The target was an HMA domain-containing protein from Clostridia.

Target sequence: MSSEFRSWRVGGLDSNASRDHLQNSLQEMRSVNDVKVNISERAVSFSFNPEVVSENFIKHTINTLGYSVQENLTKE

Starting nanobody, numbered sequentially along the chain: QVQLVESGGGLVQAGGSLRLSCAASGSTISSKYMGWYRQAPGKQRELVAAILSGDITPYADSVKGRFTLSRDNAKNTVYLQMNSLKPEDTAVYYCNVLSSDEYWGQGTQVTVSS

Structure prediction before any mutation:
Amino acid sequence: MSSEFRSWRVGGLDSNASRDHLQNSLQEMRSVNDVKVNISERAVSFSFNPEVVSENFIKHTINTLGYSVQENLTKE
Amino acid sequence: QVQLVESGGGLVQAGGSLRLSCAASGSTISSKYMGWYRQAPGKQRELVAAILSGDITPYADSVKGRFTLSRDNAKNTVYLQMNSLKPEDTAVYYCNVLSSDEYWGQGTQVTVSS
């Protein structure tokens, strides 16, 4: 079972309510784990199994929740 | 604990349409995030459509624009309308609560012939 990690800058993270909304929504996906949303960095990070859910599906999920995936922060 | 029964599959020619149903019992699904998955021969089960809070419905790239997930809370049922079907859509289709990777139903077979 493979697992991949992503960290993305996300537009629309401007309050505790937006952080909780995004974090709670992603945490409901069993195939997405270790969700962390940081409003001071305006970033989300998570792990996922790419055999079950694609990176693009997760990106689409974030977009349809009302946020914008911007910069890939996963590497230096 | 939710029991889920998928139905509506069948054999259809490419370009055709099918509507899948996922009837839930034992618990109300109106407050739950739900997903449709499919498993083709030799592949793992993949998430193709989901319904989240506010009835927001993301889709996998492979089905976006062709598949539509909807929910009927009065019937405790979710649906997957599948249009413009392709042979690549051939699979057993399952529904589940997005927070679960257990308690899968029997699924419903969709076969798309060219």

All structures and outcomes described here were computed predictions, and no affinity was measured.

The first candidate carried Ala50→Tyr in CDR2, where the binder's small alanine had rested against target Phe57. The substitution was predicted to weaken binding greatly, and the starting design remained the running best. The variant could not be placed reliably on the target, so its contacts were unknown. Most likely, a space suited to a methyl group could not accommodate an aromatic ring.

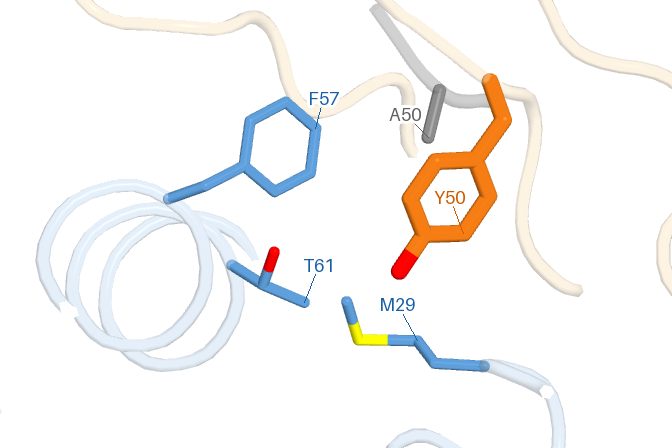
Ala50→Tyr near target Met29, Phe57 and Thr61, with the old side chain in gray, the new one in orange and target residues in blue. Dashes in these pictures mark polar contacts in a single prediction; some don't hold up in repeat predictions, and the text doesn't count them.

The next candidate combined Tyr33→Gly in CDR1 with Asp101→Tyr in CDR3. Binder Tyr33 had lain against target Ser25 and Glu28, while Asp101 had formed a salt bridge with target Arg30. The prediction was enhanced binding, and both substitutions entered the running best. Gly33 only grazed Glu28, and Tyr101 leaned on Arg30 without the charge pairing. Binder Leu52 exchanged its contact with target Leu65 for one with Glu28, binder Ser53 gained backbone and side-chain hydrogen bonds to Glu28, and binder Ala60 left target Phe57. Removing the ring at position 33 may have let CDR2 approach Glu28, although neither substitution was tested alone.

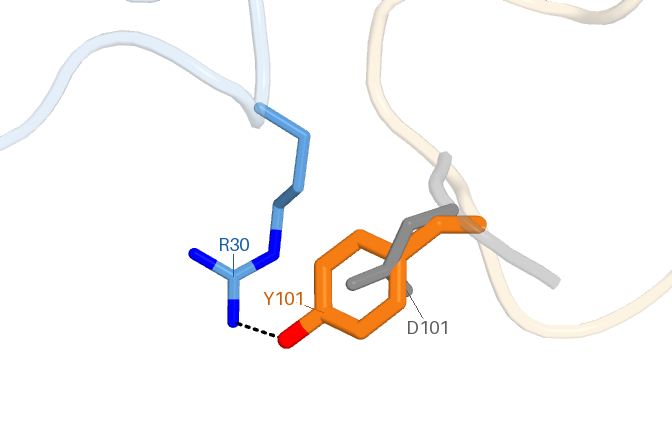
Asp101→Tyr beside target Arg30.

Leu52→Gln placed an amide where the binder's leucine had touched Ser25 and Glu28 on a target helix. The predicted outcome was a loss of affinity, and leucine was retained. Gln52 formed hydrogen bonds with Glu28 and the backbone of Ser25, while binder Tyr101 gained contact with target Val52. Polar groups must shed water to pair at an interface, and the new bonds probably failed to repay both that cost and the lost nonpolar packing.

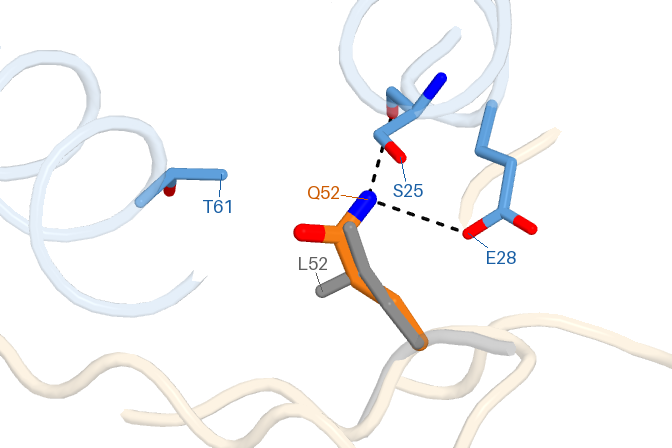
Leu52→Gln with target Ser25, Glu28 and Thr61.

Gly33→Lys introduced a long, positively charged side chain where glycine had made only glancing contact with target Glu28. It sharply weakened modelled binding and was not kept. Lys33 lay against Glu28 without forming a salt bridge, and contacts were lost between binder Leu52 and Glu28 and between binder Leu98 and target Met29. Bulk at position 33 appeared to hinder its neighbours, consistent with Leu52 also having missed Glu28 when Tyr33 was present.

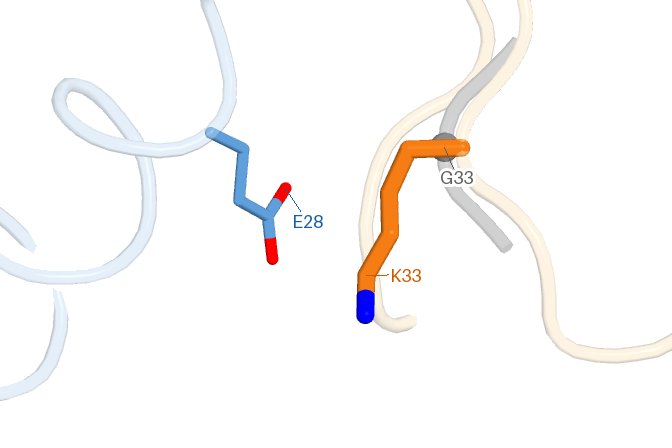
Gly33→Lys beside target Glu28.

Ser53→Trp replaced the CDR2 serine that had hydrogen-bonded to target Glu28 through both backbone and side chain. In silico, it lowered affinity, so the running best stood. Trp53 preserved the backbone bond and rested against Glu28, but the side-chain bond disappeared. A small hydroxyl donor seemed a better partner for this carboxylate than a large aromatic surface.

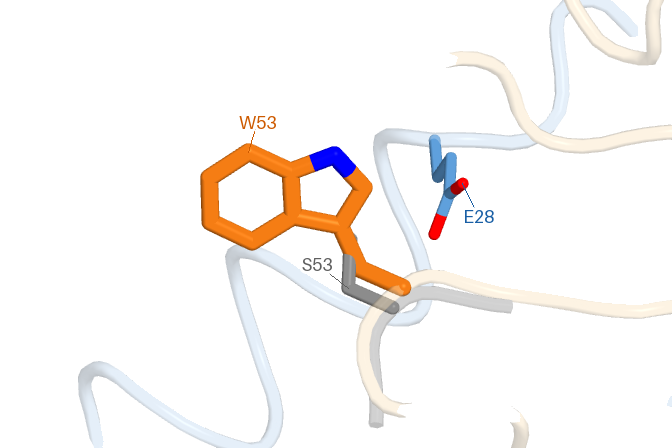
Ser53→Trp beside target Glu28.

Pro58→Val altered a CDR2 residue that had sat against Phe57 and Thr61 on another target helix. The substitution was expected to strengthen binding substantially, and this candidate became the running best. Val58 kept both contacts and also reached target His60. Its compact, branched side chain plausibly fitted the helical surface more fully, and release from proline's backbone constraint may have contributed.

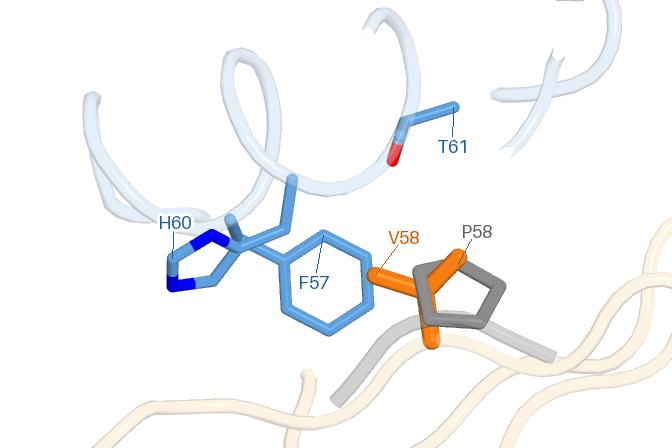
Pro58→Val with target Phe57, His60 and Thr61.

Leu52→Phe was then paired with Val58→Pro. The binder's leucine had contacted target Ser25 and Glu28, and its valine target Phe57, His60 and Thr61. The calculation indicated reduced binding, and neither substitution was adopted. Phe52 retained the leucine's partners and added target Met29 and Thr61, whereas Pro58 lost His60. The return to proline could have accounted for the decline, leaving the effect of phenylalanine itself unresolved.

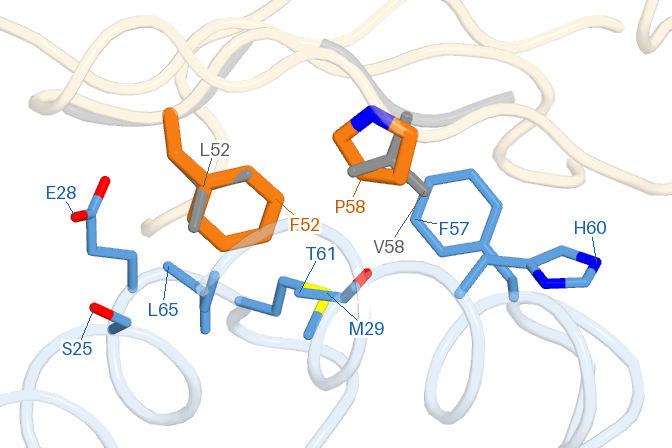
Leu52→Phe and Val58→Pro with target Ser25, Glu28, Met29, Phe57, His60, Thr61 and Leu65.

Another candidate joined Leu52→Asn to Ser100→Gln. Binder Leu52 had rested on target Ser25 and Glu28, while Ser100 in CDR3 had scarcely reached target Arg30. A large loss of affinity was predicted, and the running best was unchanged. No dependable bound arrangement emerged. A short, polar residue at position 52 was a plausible cause, given the earlier glutamine result, but the two substitutions could not be separated.

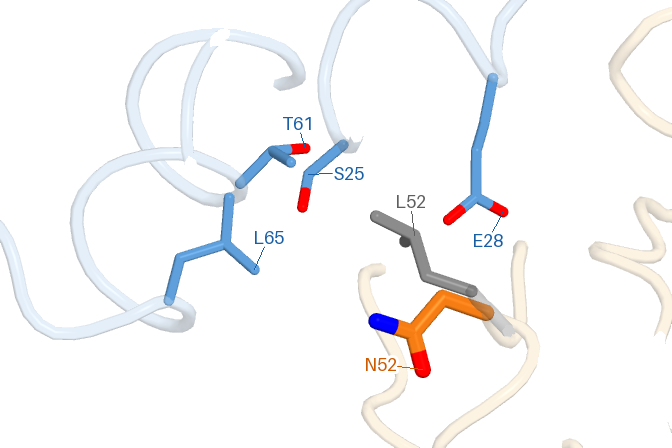
Leu52→Asn, with the variant overlaid on the earlier design's pose, near target Ser25, Glu28, Thr61 and Leu65.

Gly33→Asn and Leu52→Arg together changed the glycine that had brushed target Glu28 and the leucine that had met target Ser25 and Glu28. The pair markedly weakened computed binding and was discarded. The binder's placement was again too uncertain to assign contacts. Although arginine can pair with glutamate, enlarging both residues and making them polar may have crowded this patch and removed useful packing.

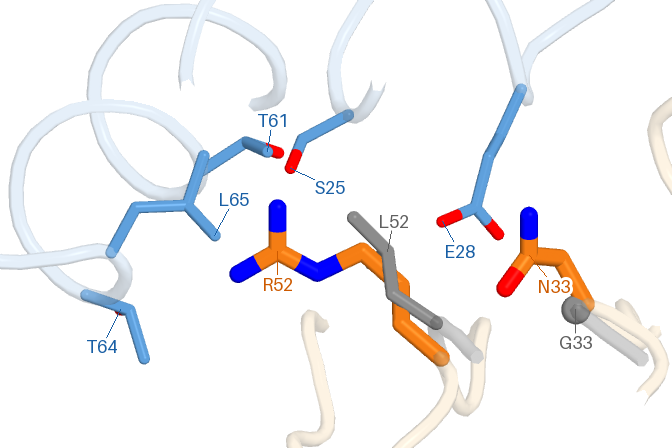
Leu52→Arg and Gly33→Asn, overlaid on the earlier design's pose, near target Ser25, Glu28, Thr61, Thr64 and Leu65.

Leu98→Pro changed a CDR3 residue whose side chain had contacted target Met29 and whose backbone had hydrogen-bonded to that of target Arg30. In silico, affinity fell steeply, and Leu98 stayed. Pro98 touched target Glu28 instead, and binder Ser99 also lost its backbone bond to Glu28. New contacts from binder Ala60 to target Phe57 and binder Trp104 to Arg30 did not compensate. Proline lacks an amide hydrogen and restricts the chain, which probably disrupted the backbone pairing with the target.

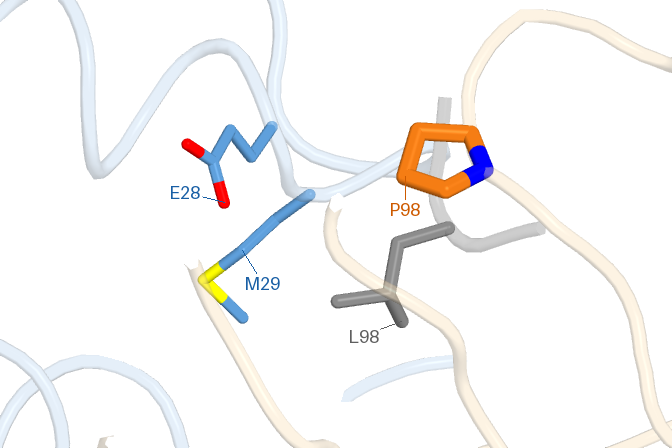
Leu98→Pro with target Glu28 and Met29.

Asp55→Gly removed a CDR2 side chain that had made no persistent contact with the target. It was predicted to strengthen binding and was carried into the running best. Gly55 had no stable partner on the target either, so the contacts did not explain the gain. Glycine may have eased a turn in the loop, or losing a negative charge may have helped at longer range.

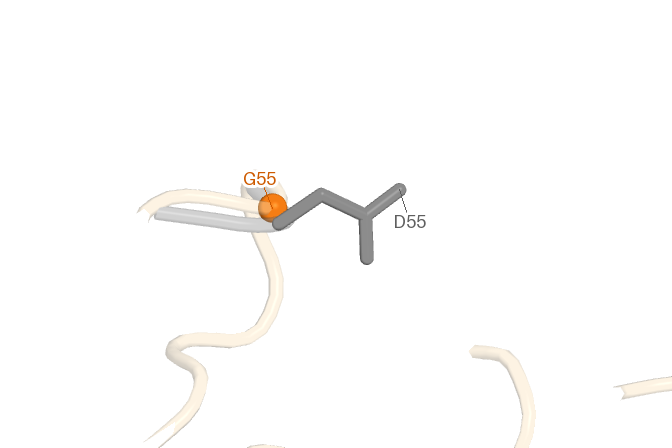
Asp55→Gly, with no target residue near enough to be drawn.

Val58→His put an imidazole ring where the binder's valine had fitted against target Phe57, His60 and Thr61. The prediction was greatly reduced binding, and valine was kept. His58 still touched Phe57 and Thr61 but traded His60 for target Thr64. The larger, more polar ring presumably matched this surface poorly. Like proline, it lacked the His60 contact that valine made.

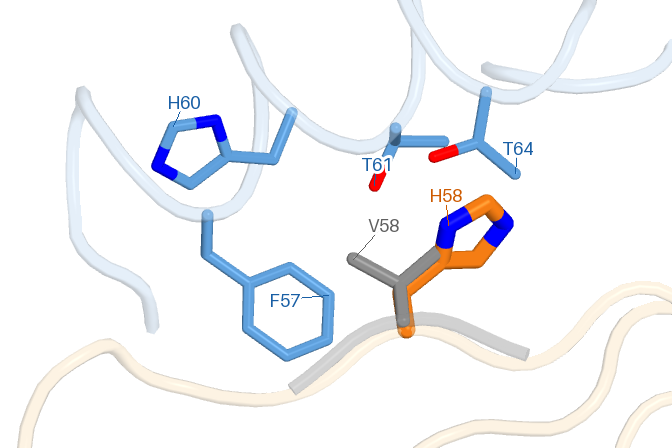
Val58→His with target Phe57, His60, Thr61 and Thr64.

Ile56→Leu moved the branch point of a CDR2 side chain that had lain against target Thr64 and Leu65. The computed outcome was a loss of affinity, so isoleucine remained. Leu56 had the same partners, and binder Leu52 even gained contact with Leu65. These contacts offered no explanation, although the more constrained, β-branched isoleucine may have held a more suitable shape.

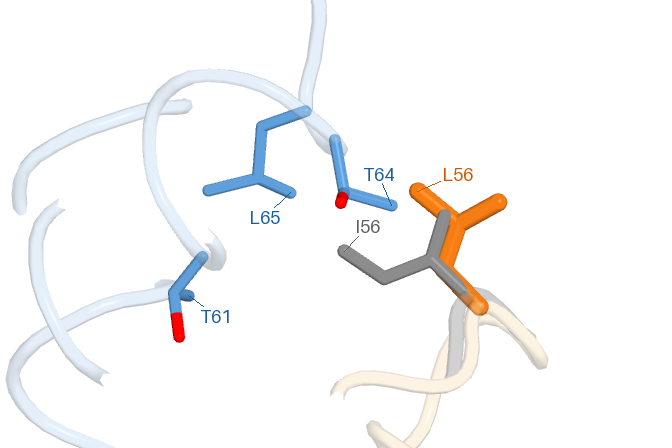
Ile56→Leu with target Thr61, Thr64 and Leu65.

Leu98→Thr and Tyr101→Arg were made together in CDR3. Leu98 had touched target Met29 and shared a backbone hydrogen bond with target Arg30, while Tyr101 by this stage lay against both Arg30 and target Val52. The combination weakened predicted binding and was not adopted. Thr98 kept the leucine's interactions and added a hydrogen bond to the backbone of target Glu28. Arg101 lost Val52 and remained against Arg30, bringing like charges together. Repulsion was a reasonable explanation, but a cost from the smaller, polar threonine could not be excluded.

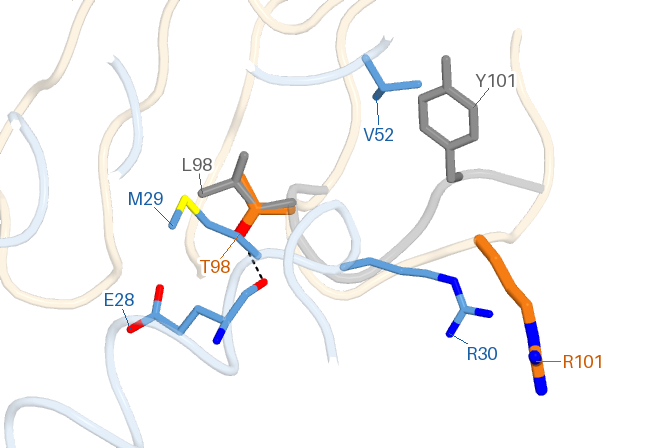
Leu98→Thr and Tyr101→Arg with target Glu28, Met29, Arg30 and Val52.

Ser99→Ala removed the hydroxyl from a CDR3 residue that had bonded backbone to backbone with target Glu28. In silico, affinity was essentially unaltered, and the running best kept serine. Ala99 made the same hydrogen bond, suggesting that this position contributed mainly through its main chain.

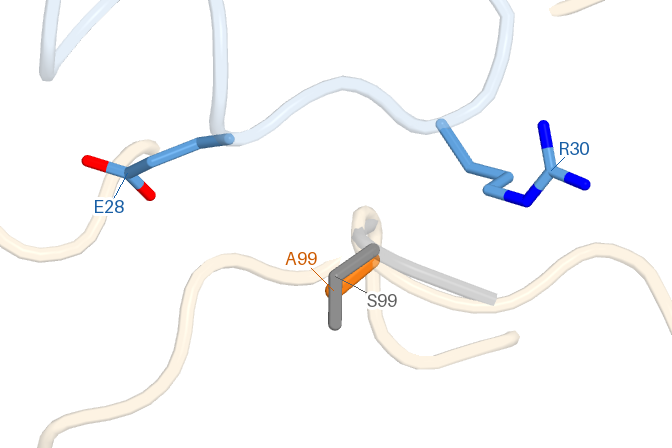
Ser99→Ala with target Glu28 and Arg30.

Leu98→Lys introduced a charge where the binder's leucine had met target Met29 and paired with the backbone of target Arg30. It was expected to weaken binding severely and was set aside. Lys98 hydrogen-bonded to the backbones of target Gln27, Met29 and Val32 and lay along Glu28, Met29 and Arg30. Binder Gly33 gained a backbone bond to Glu28, and binder Tyr37 and Ala60 reached target Val52 and Phe57, respectively. However, the main-chain pairing at binder positions 98 and 99 vanished, as did the contact of binder Tyr101 with Arg30. As with proline, losing that pairing apparently outweighed the new interactions.

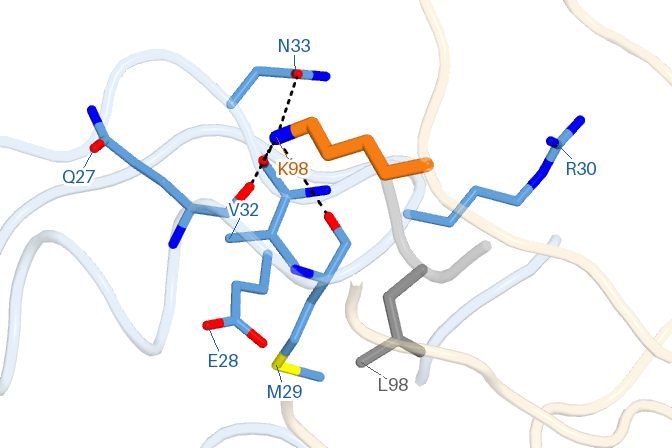
Leu98→Lys, with the old binder overlaid on the new pose, near target Gln27, Glu28, Met29, Arg30, Val32 and Asn33.

Ser100→Glu placed a negative charge where the binder's serine had only skimmed target Arg30. The calculation indicated about the same binding, and serine was retained. Glu100 likewise made marginal contact with Arg30 and formed no salt bridge, probably because this position was too peripheral to exploit the opposite charge.

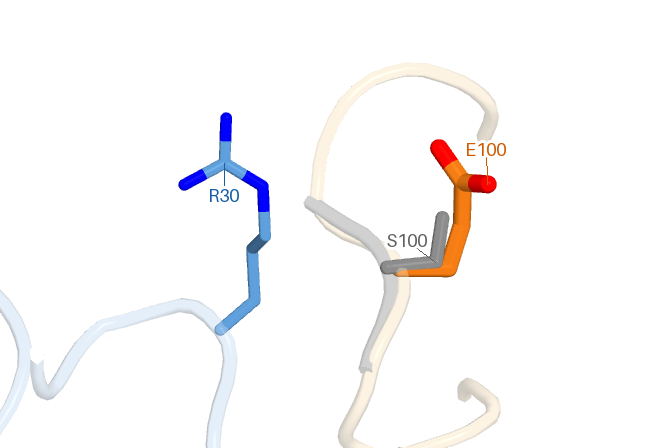
Ser100→Glu beside target Arg30.

The best design overall carried Tyr33→Gly, Asp55→Gly, Pro58→Val and Asp101→Tyr. Its interface was modelled with confidence, and it was predicted to bind far better than the starting nanobody.

Final sequence: QVQLVESGGGLVQAGGSLRLSCAASGSTISSKGMGWYRQAPGKQRELVAAILSGGITVYADSVKGRFTLSRDNAKNTVYLQMNSLKPEDTAVYYCNVLSSYEYWGQGTQVTVSS

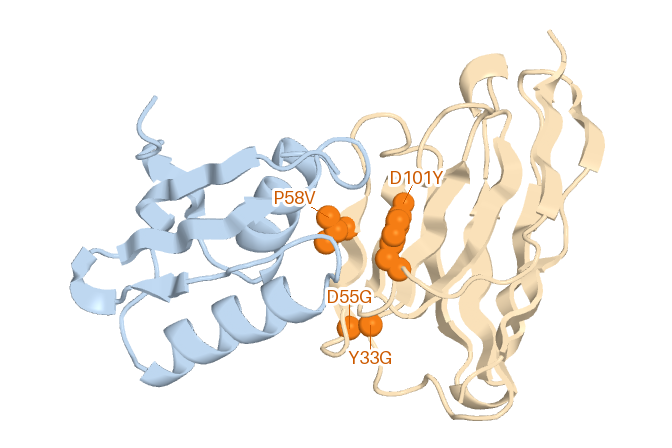
The whole final complex, with the target in pale blue, the binder in pale orange and side chains that differ from the start as orange spheres.

Taken together, the predictions favored compact nonpolar side chains against the target helix spanning Asn56 to Leu65. Binder Ala50 met Phe57, Ile56 covered Thr64 and Leu65, and Val58, the source of the largest gain, bridged Phe57, His60 and Thr61. The framework supplied further contacts that were never varied: binder Gln44 with target Glu51 and Val52, binder Leu47 with target Phe57 and the Val52 backbone, and binder Asp61 with target Asn56 and His60.

Around target Ser25 to Arg30, the predictions favored a binder with nonpolar Leu52, a small hydrogen-bond donor at Ser53, and intact backbone pairing through Leu98 and Ser99, with the leucine against target Met29. Gly33 and aromatic Tyr101 were favored as a pair. Glycine was preferred to aspartate at binder position 55, while alanine at 99 and glutamate at 100 were tolerated. The predictions disfavored tyrosine at 50, tryptophan at 53, lysine at 33, glutamine at 52, leucine at 56, histidine or proline at 58, and proline or lysine at 98. Less certainly, they also argued against other polar residues at 52 and a positive charge at 101. Additional contacts generally did not help when they came at the expense of existing packing or backbone hydrogen bonds.